Designing a minibinder for an archaeal cytidylate kinase

The starting design is an 82-residue helical minibinder that lies against the C-terminal region of its target, an archaeal cytidylate kinase.

Target sequence: MIKVCISGFTSSGKTTAADLVSQKLGIAHIHKSYKEYVENELEVAKFTDNASDEFVKAFDEEIKKQAAASGSCVLSTWLAPWFVEDATLRVWLYADIKIRSARWAKTYNIDLSEAEKLVLEKDQSEIKSIKRIYGIDLNDRSIFDMVINTGKIPPQECAEIICLAAKASEK

Starting binder: MTEEEKERFLRKQEEALKELRESDSPEARAFGRAFGLLVNEELSERYGRDEVSDEELEEILEVLREAHENGLLAEFFRRVRR

A model of the two together, with the target as the first chain:
Amino acid sequence: MIKVCISGFTSSGKTTAADLVSQKLGIAHIHKSYKEYVENELEVAKFTDNASDEFVKAFDEEIKKQAAASGSCVLSTWLAPWFVEDATLRVWLYADIKIRSARWAKTYNIDLSEAEKLVLEKDQSEIKSIKRIYGIDLNDRSIFDMVINTGKIPPQECAEIICLAAKASEK
Amino acid sequence: MTEEEKERFLRKQEEALKELRESDSPEARAFGRAFGLLVNEELSERYGRDEVSDEELEEILEVLREAHENGLLAEFFRRVRR
Repeated sequence: MIKVCISGFTSSGKTTAADLVSQKLGIAHIHKSYKEYVENELEVAKFTDNASDEFVKAFDEEIKKQAAASGSCVLSTWLAPWFVEDATLRVWLYADIKIRSARWAKTYNIDLSEAEKLVLEKDQSEIKSIKRIYGIDLNDRSIFDMVINTGKIPPQECAEIICLAAKASEK
Repeated sequence: MTEEEKERFLRKQEEALKELRESDSPEARAFGRAFGLLVNEELSERYGRDEVSDEELEEILEVLREAHENGLLAEFFRRVRR
């Protein structure tokens, strides 16, 4: 069984990497985002700041249920590495803030300085919310098997590295 | 994970990589170098970021493919398993 958790800050490339891993291994991709609950995705940090503890816990419980119901899968959600106890591989995707901001600016067609502000706000809102609700430090990478710099390693190569590791760590 | 479990996990990774880099086997040394850019050392930011060109990336991928085929990659994960 292969259960891969891919996490990272805003625009680190986790959804893209998980899609490619899903395609390469023929396994389910489990992804959920707070963006599904807002009309303007540029304001998702406000949603995160105001979300009730009950909403956040229910959101995360649904992800855990989907992971448990799937056989082999890859997850691209922030907290899967902490909550999917039978994960066979935990990967953090790192990219410099300038790179992540450029990606987000392109996605939402906004200027780079505005994108950098919004990316930082979104990351900080997630960090604060998760620390408050679960006591988890999102800056603590010690639970991860690998950290991949997606600023230097392109999507296809990143996914291949993850696939090789996933096969090698299969239980 | 407890703080003690995290420390043990990190120590196992560091020790396994050191043994690979110091191995008499050229294949083990190449694997240790390639995979060392991808494990936890300060999020690989310190060691991997500036050392990977397009050509080096392809070499890393070939080394990892070989390590998968010859069992070194599986042995590494067995050794450092949480």

The binder's first helix rests along target residues D140 to D145, and its L38 makes a backbone hydrogen bond with the target's V147. Its fourth and fifth helices cover the target's last helix, from E157 to S169. All structures and binding effects here are computed, not measured. Each mutant is built on the baseline, the best design so far.

1. Would you expect L10Y with L38Y to help this binder engage the target? No, predicted engagement is far weaker, and both are dropped. Y10 leaves the target's S142 for R141, while Y38 touches target I153 but loses the backbone bond to V147. The binder shifts, perhaps to accommodate the larger rings, though either substitution could be responsible.

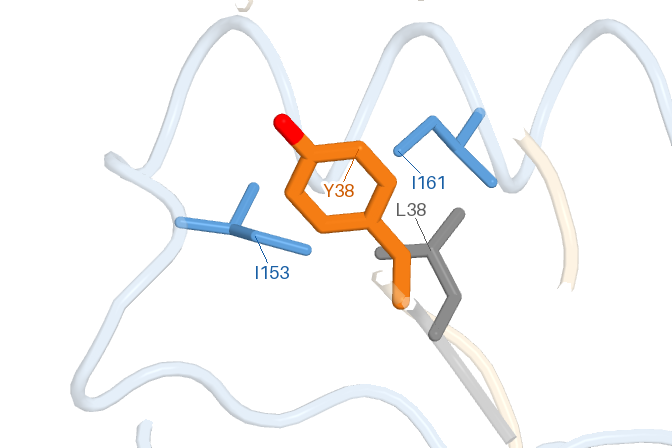
L38Y near target I153 and I161, with the old binder overlaid on the new pose: old side chain gray, new one orange, target residues blue. Throughout, dashed lines are the polar contacts of just the one model drawn; the text counts only contacts that most of the models share.

2. Is binding enhanced by L10F alone? No, it is predicted to be greatly diminished, so leucine stays. L10 packs against the target's S142, whereas F10 finds no lasting contact. Taken with the tyrosine mutant, this suggests that an aromatic ring fits poorly beside this loop.

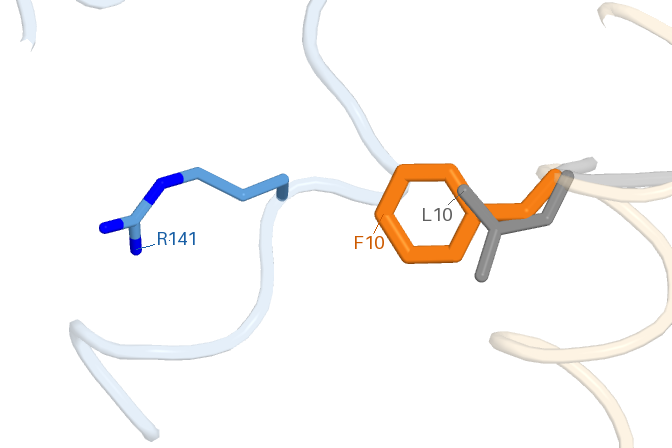
L10F near target R141, with the old binder overlaid on the new pose.

3. If R82E were made, would binding suffer? No, it should hold steady, and the baseline stands. R82 lies against the target's like-charged R90 and hydrogen-bonds to the backbone of I143. E82 gives up both contacts, while the binder's R81 finds the backbone of target T88. The losses and gains may simply cancel.

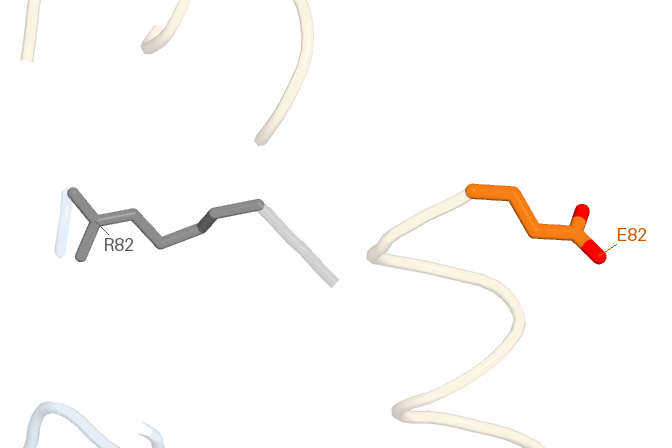
R82E, with the old binder overlaid on the new pose and no target residue close enough to show.

4. Would you expect F76Y to help? Yes, it should help, and this mutant becomes the baseline. Neither ring makes sustained contact with the target, so the contacts do not explain the gain. The added hydroxyl may act within the binder, but that is conjecture.

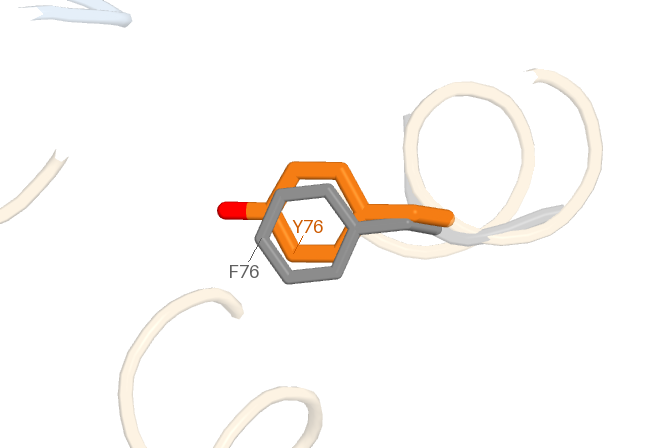
F76Y, with no target residue close enough to show.

5. Is binding enhanced by F77L? No, modelled binding falls sharply, and F77 is retained. Its ring fills a site formed by target L89, D145, A165, A168 and S169, which leucine only grazes. The binder shifts, and its K6 loses a salt bridge to target D140. The site appears to need a large, flat side chain.

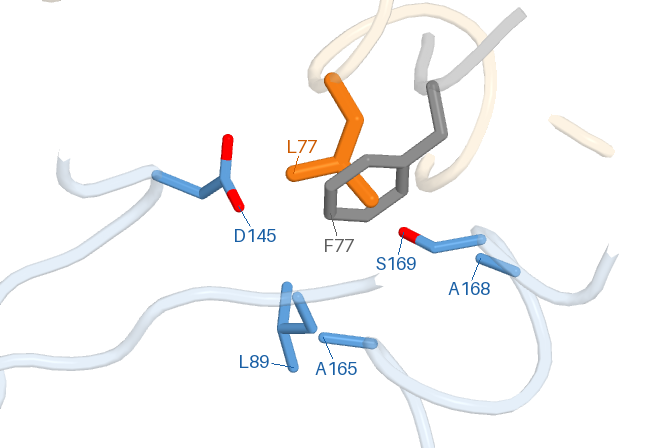
F77L among target L89, D145, A165, A168 and S169.

6. If G48M and R49P were made, would binding suffer? No, it is predicted to improve, and both join the baseline. Where G48 had no regular contact, M48 packs against the target's K152 and forms a backbone hydrogen bond with it. P49, like the arginine before it, only brushes K152, but proline may stiffen this binder loop. The binder's E41 and L57 also reach target Y94 and P154, respectively. The credit belongs to the pair.

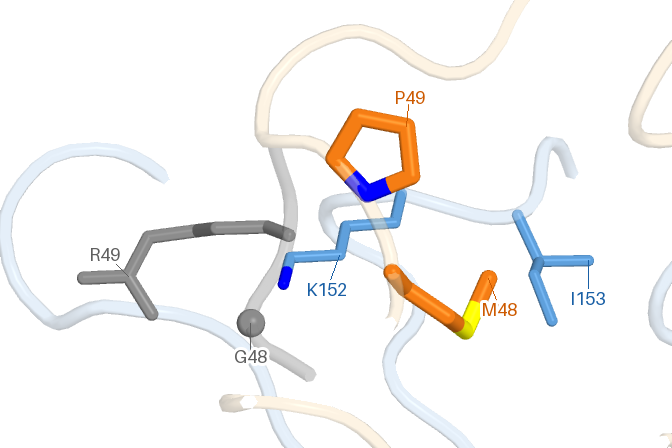
G48M and R49P near target K152 and I153, with the old binder overlaid on the new pose.

7. Would you expect D50G with L64D to help? No, the predicted outcome is far worse, with no reliable binding pose, and both are discarded. D50 only skims the target's K152, but L64 packs against its I161. Placing a charge on that hydrophobic surface is the likelier problem, although glycine may also loosen the binder's loop.

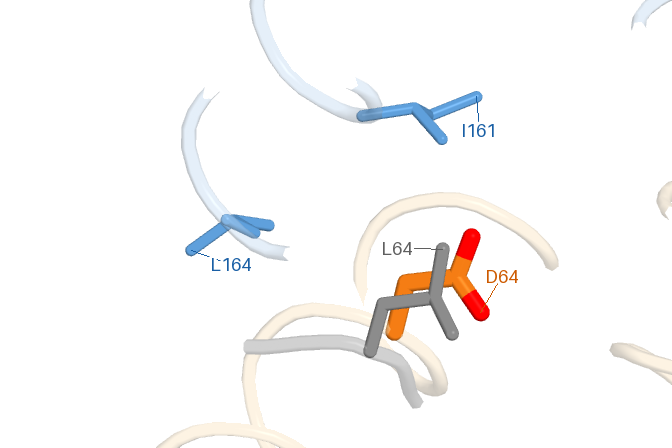
L64D near target I161 and L164.

8. Is binding enhanced by F9V? No, computed binding is essentially unaltered, so F9 remains. The ring covers target I143, F144 and D145, while the smaller valine just reaches S142. The binder's R81 gains a salt bridge to D145, which may offset the lost packing.

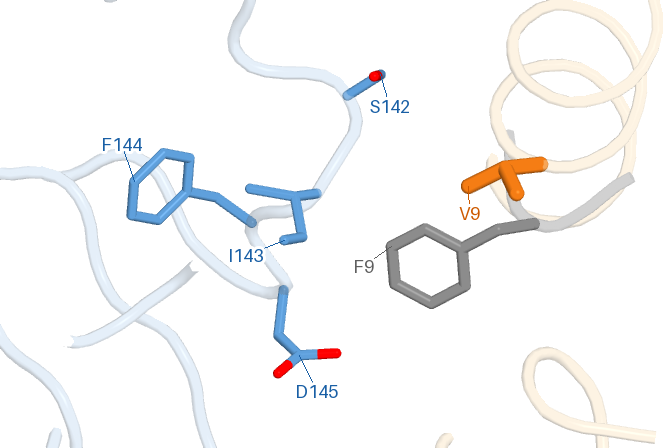
F9V beside target residues S142 to D145.

9. If R65H were made, would binding suffer? No, it is expected to hold steady, and the baseline is unchanged. R65 forms a salt bridge with the target's E160. Histidine hydrogen-bonds to that glutamate instead and packs against it and L164, apparently an even trade.

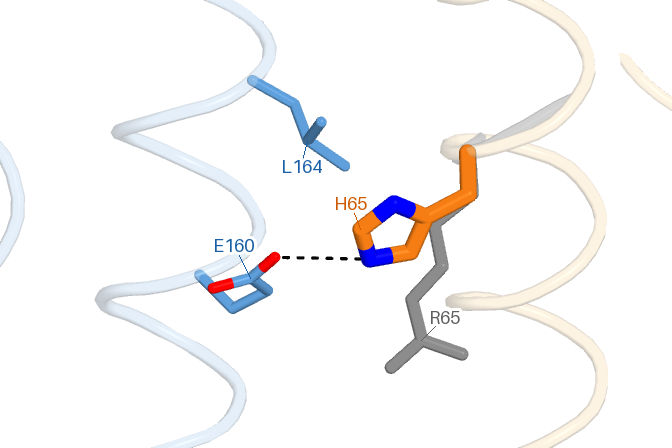
R65H near target E160 and L164.

10. Would you expect F35E with E41K to help? No, they should hinder engagement, and neither is kept. E35 loses most of the phenylalanine's hydrophobic contact with target M146. K41 leaves target Y94 and V147 for R141, a like charge, and the binder's M48 lets go of K152. Either substitution could account for the decline.

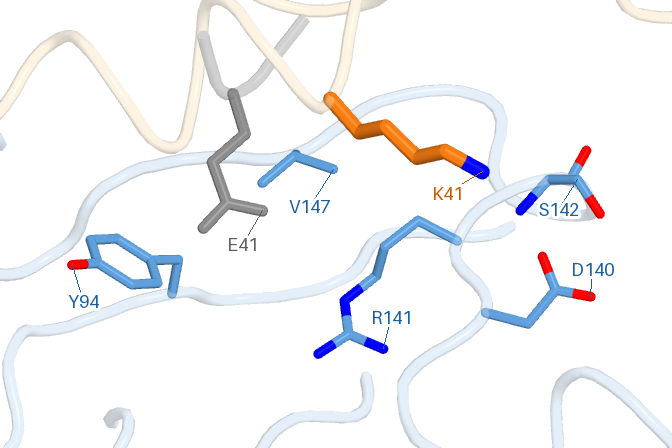
E41K near target Y94, R141 and V147.

11. Is binding enhanced by L38I? No, it is predicted to be much diminished, and L38 stays. In the baseline, leucine packs against target M146, I148 and I161 while its backbone bonds to V147. Isoleucine keeps I148 and I161 but loses M146 and the hydrogen bond. Branching next to the backbone may hinder the close approach that bond needs, which the tyrosine mutant also lost.

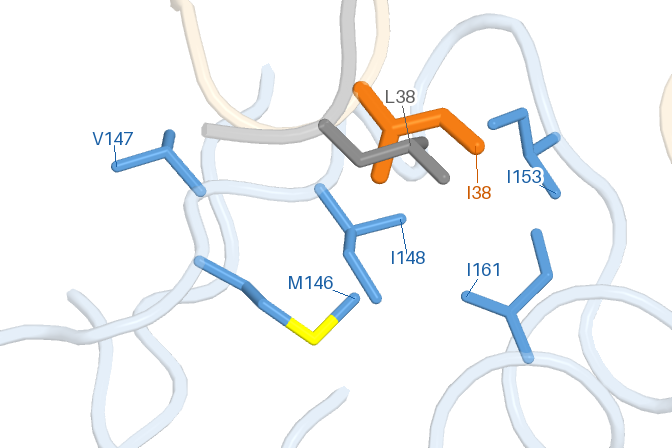
L38I among target M146, V147, I148, I153 and I161.

12. If E45R and L61F were made, would binding suffer? Yes, it is predicted to suffer, so both are set aside. Position 45 scarcely meets the target with either residue, and F61 touches target E157 and I161 just as leucine does. The binder's L57 loses target I153, hinting at crowding by the ring, but the contacts leave the cause unsettled.

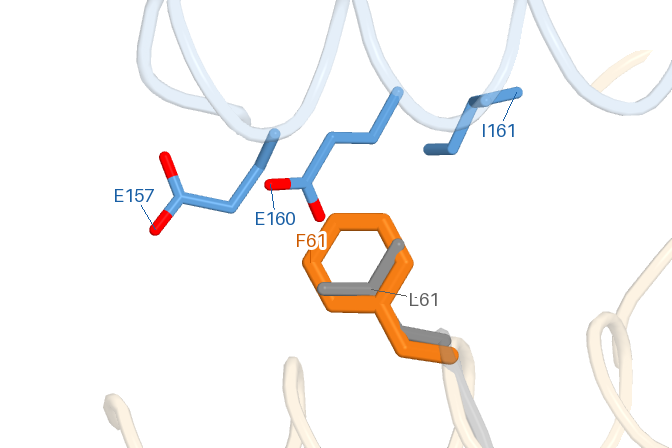
L61F near target E157, E160 and I161.

13. Would you expect E41Q with F77Y to help? No, modelled engagement seems unaffected, and the baseline stands. Q41 still packs against target Y94 and V147, so a negative charge seems unnecessary here. Y77 loses target D145 but keeps L89, A165, A168 and S169, supporting the idea that this site favors an aromatic ring.

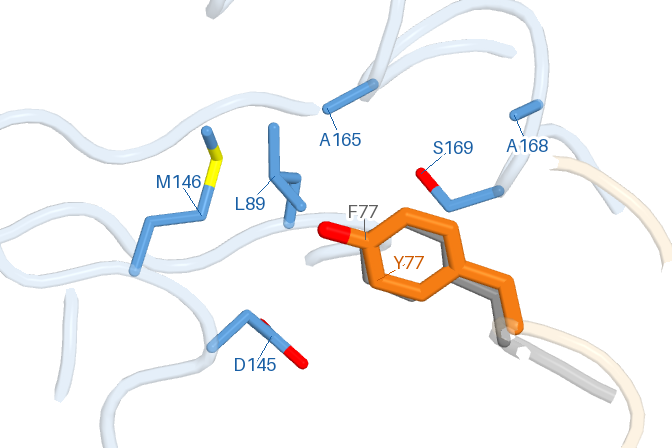
F77Y among target L89, D145, A165, A168 and S169.

14. Is binding enhanced by R81Q? No, it is essentially unaltered in the prediction, and Q81 is not adopted. R81 rests against the target's K171, another positive charge. Glutamine removes the repulsion along with the packing, plausibly leaving little net change.

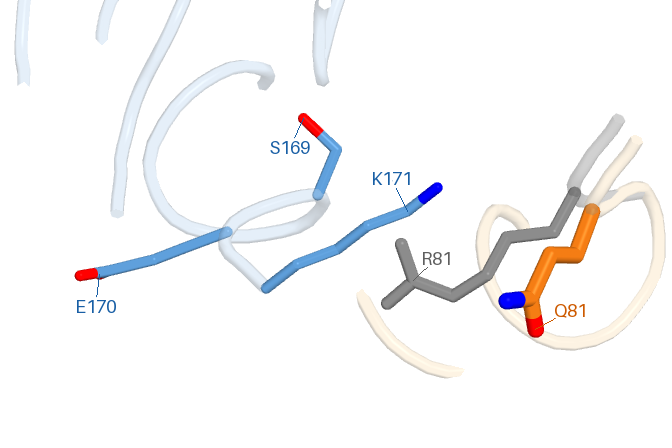
R81Q near target S169, E170 and K171.

15. If V52L were made, would binding suffer? No, it should hold steady, and V52 remains. Both side chains pack against the target's K152. The binder's S44 gains a hydrogen bond to target N149 and its E41 a salt bridge to R141, but its first helix loses some packing, perhaps evening things out.

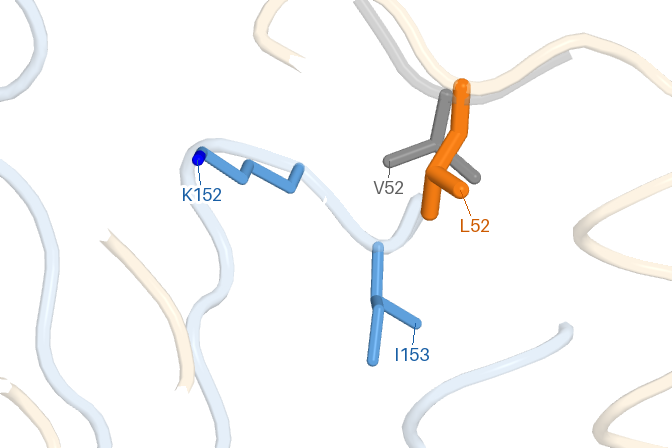
V52L near target K152 and I153.

16. Would you expect F35L with L61F to help? No, predicted engagement is much poorer, and both are dropped. L35 no longer holds target M146. F61 moves from target E157 to E160 while keeping I161, and the binder's R65 loses its salt bridge to E160. Both mutants carrying F61 decline, as do both that replace F35, but neither position is tested alone.

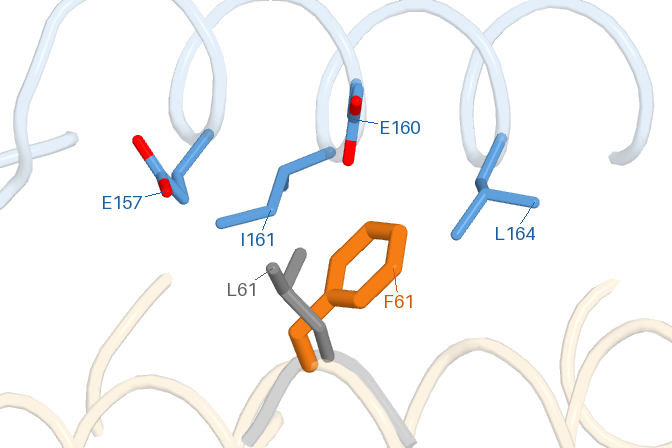
L61F near target E157, E160, I161 and L164.

17. Is binding enhanced by P49R with R82E? No, computed binding is diminished, and the baseline stays. Neither new residue holds a target contact. The binder's M48 loses its backbone bond to target K152, and E41 and L57 lose target Y94 and P154. Since R82E alone was neutral in the starting design, losing proline is the probable cause, suggesting that it positions the loop.

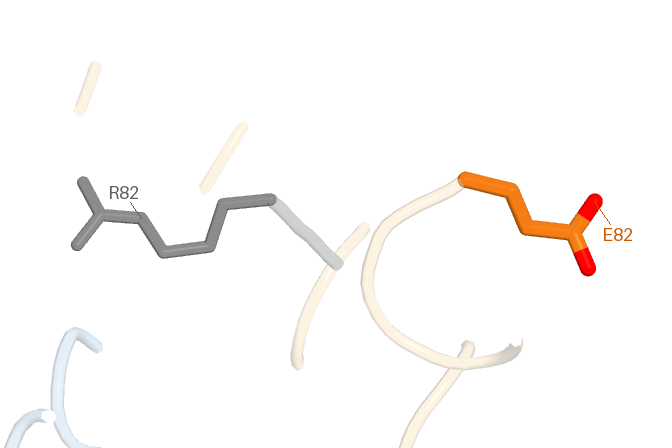
R82E, with the old binder overlaid on the new pose and no target residue close enough to show.

18. If L61V and R82Q were made, would binding suffer? No, it is expected to hold steady, and neither is carried forward. V61 keeps target E157 and I161 and adds E160, so a smaller aliphatic residue seems to fit. Q82 leaves the target's R90, while the binder's R81 forms a salt bridge with target D145.

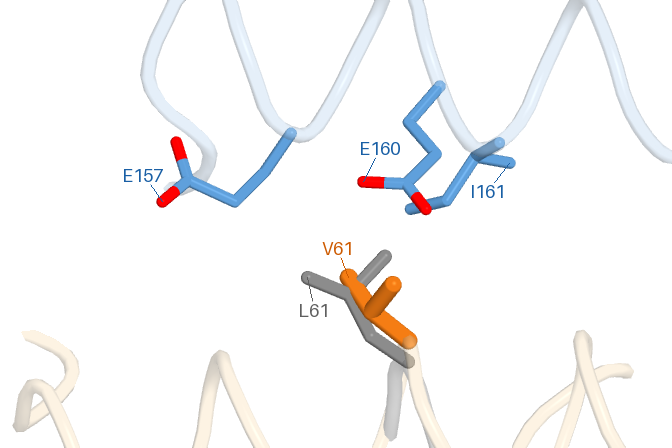
L61V near target E157, E160 and I161.

The best design overall is mutant 6, which carries G48M, R49P and F76Y. It is predicted to bind far better than the starting design, with a confidently modelled interface.

Final binder: MTEEEKERFLRKQEEALKELRESDSPEARAFGRAFGLLVNEELSERYMPDEVSDEELEEILEVLREAHENGLLAEYFRRVRR

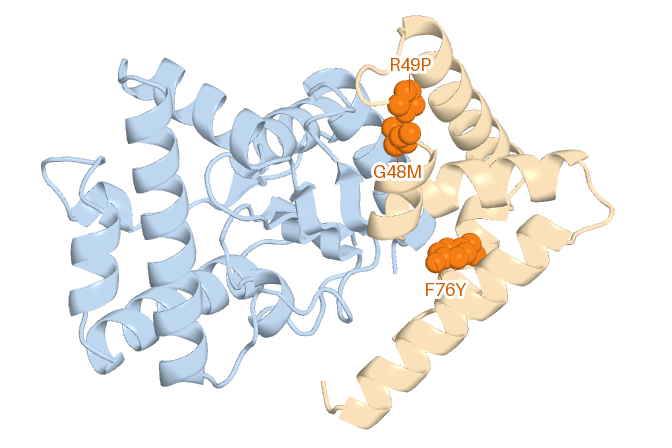
The final complex, with the target pale blue, the binder pale orange and the side chains changed from the start as orange spheres.

What, then, does this target want from a binder? The predictions favor an aromatic ring at binder position 77, in the site around target L89, A165 and A168, and leucine at 38, with its backbone bonded to target V147. They favor leucine at 10 against the target's S142, and methionine and proline at 48 and 49 beside its K152. Tyrosine is preferred to phenylalanine at 76, for reasons the contacts do not reveal.

With less certainty, because these substitutions came in pairs, they favor phenylalanine at binder position 35 against target M146, and modest aliphatic side chains at 61 and 64 against target I161. Binder positions 9, 52, 65, 81 and 82 tolerate the replacements tried.

The predictions argue against rings at binder position 10, isoleucine at 38, leucine at 77 and returning to arginine at 49. More tentatively, they disfavor tyrosine at 38, phenylalanine at 61, lysine at 41, and acidic residues at 35 or 64, where the binder meets the target's hydrophobic surface.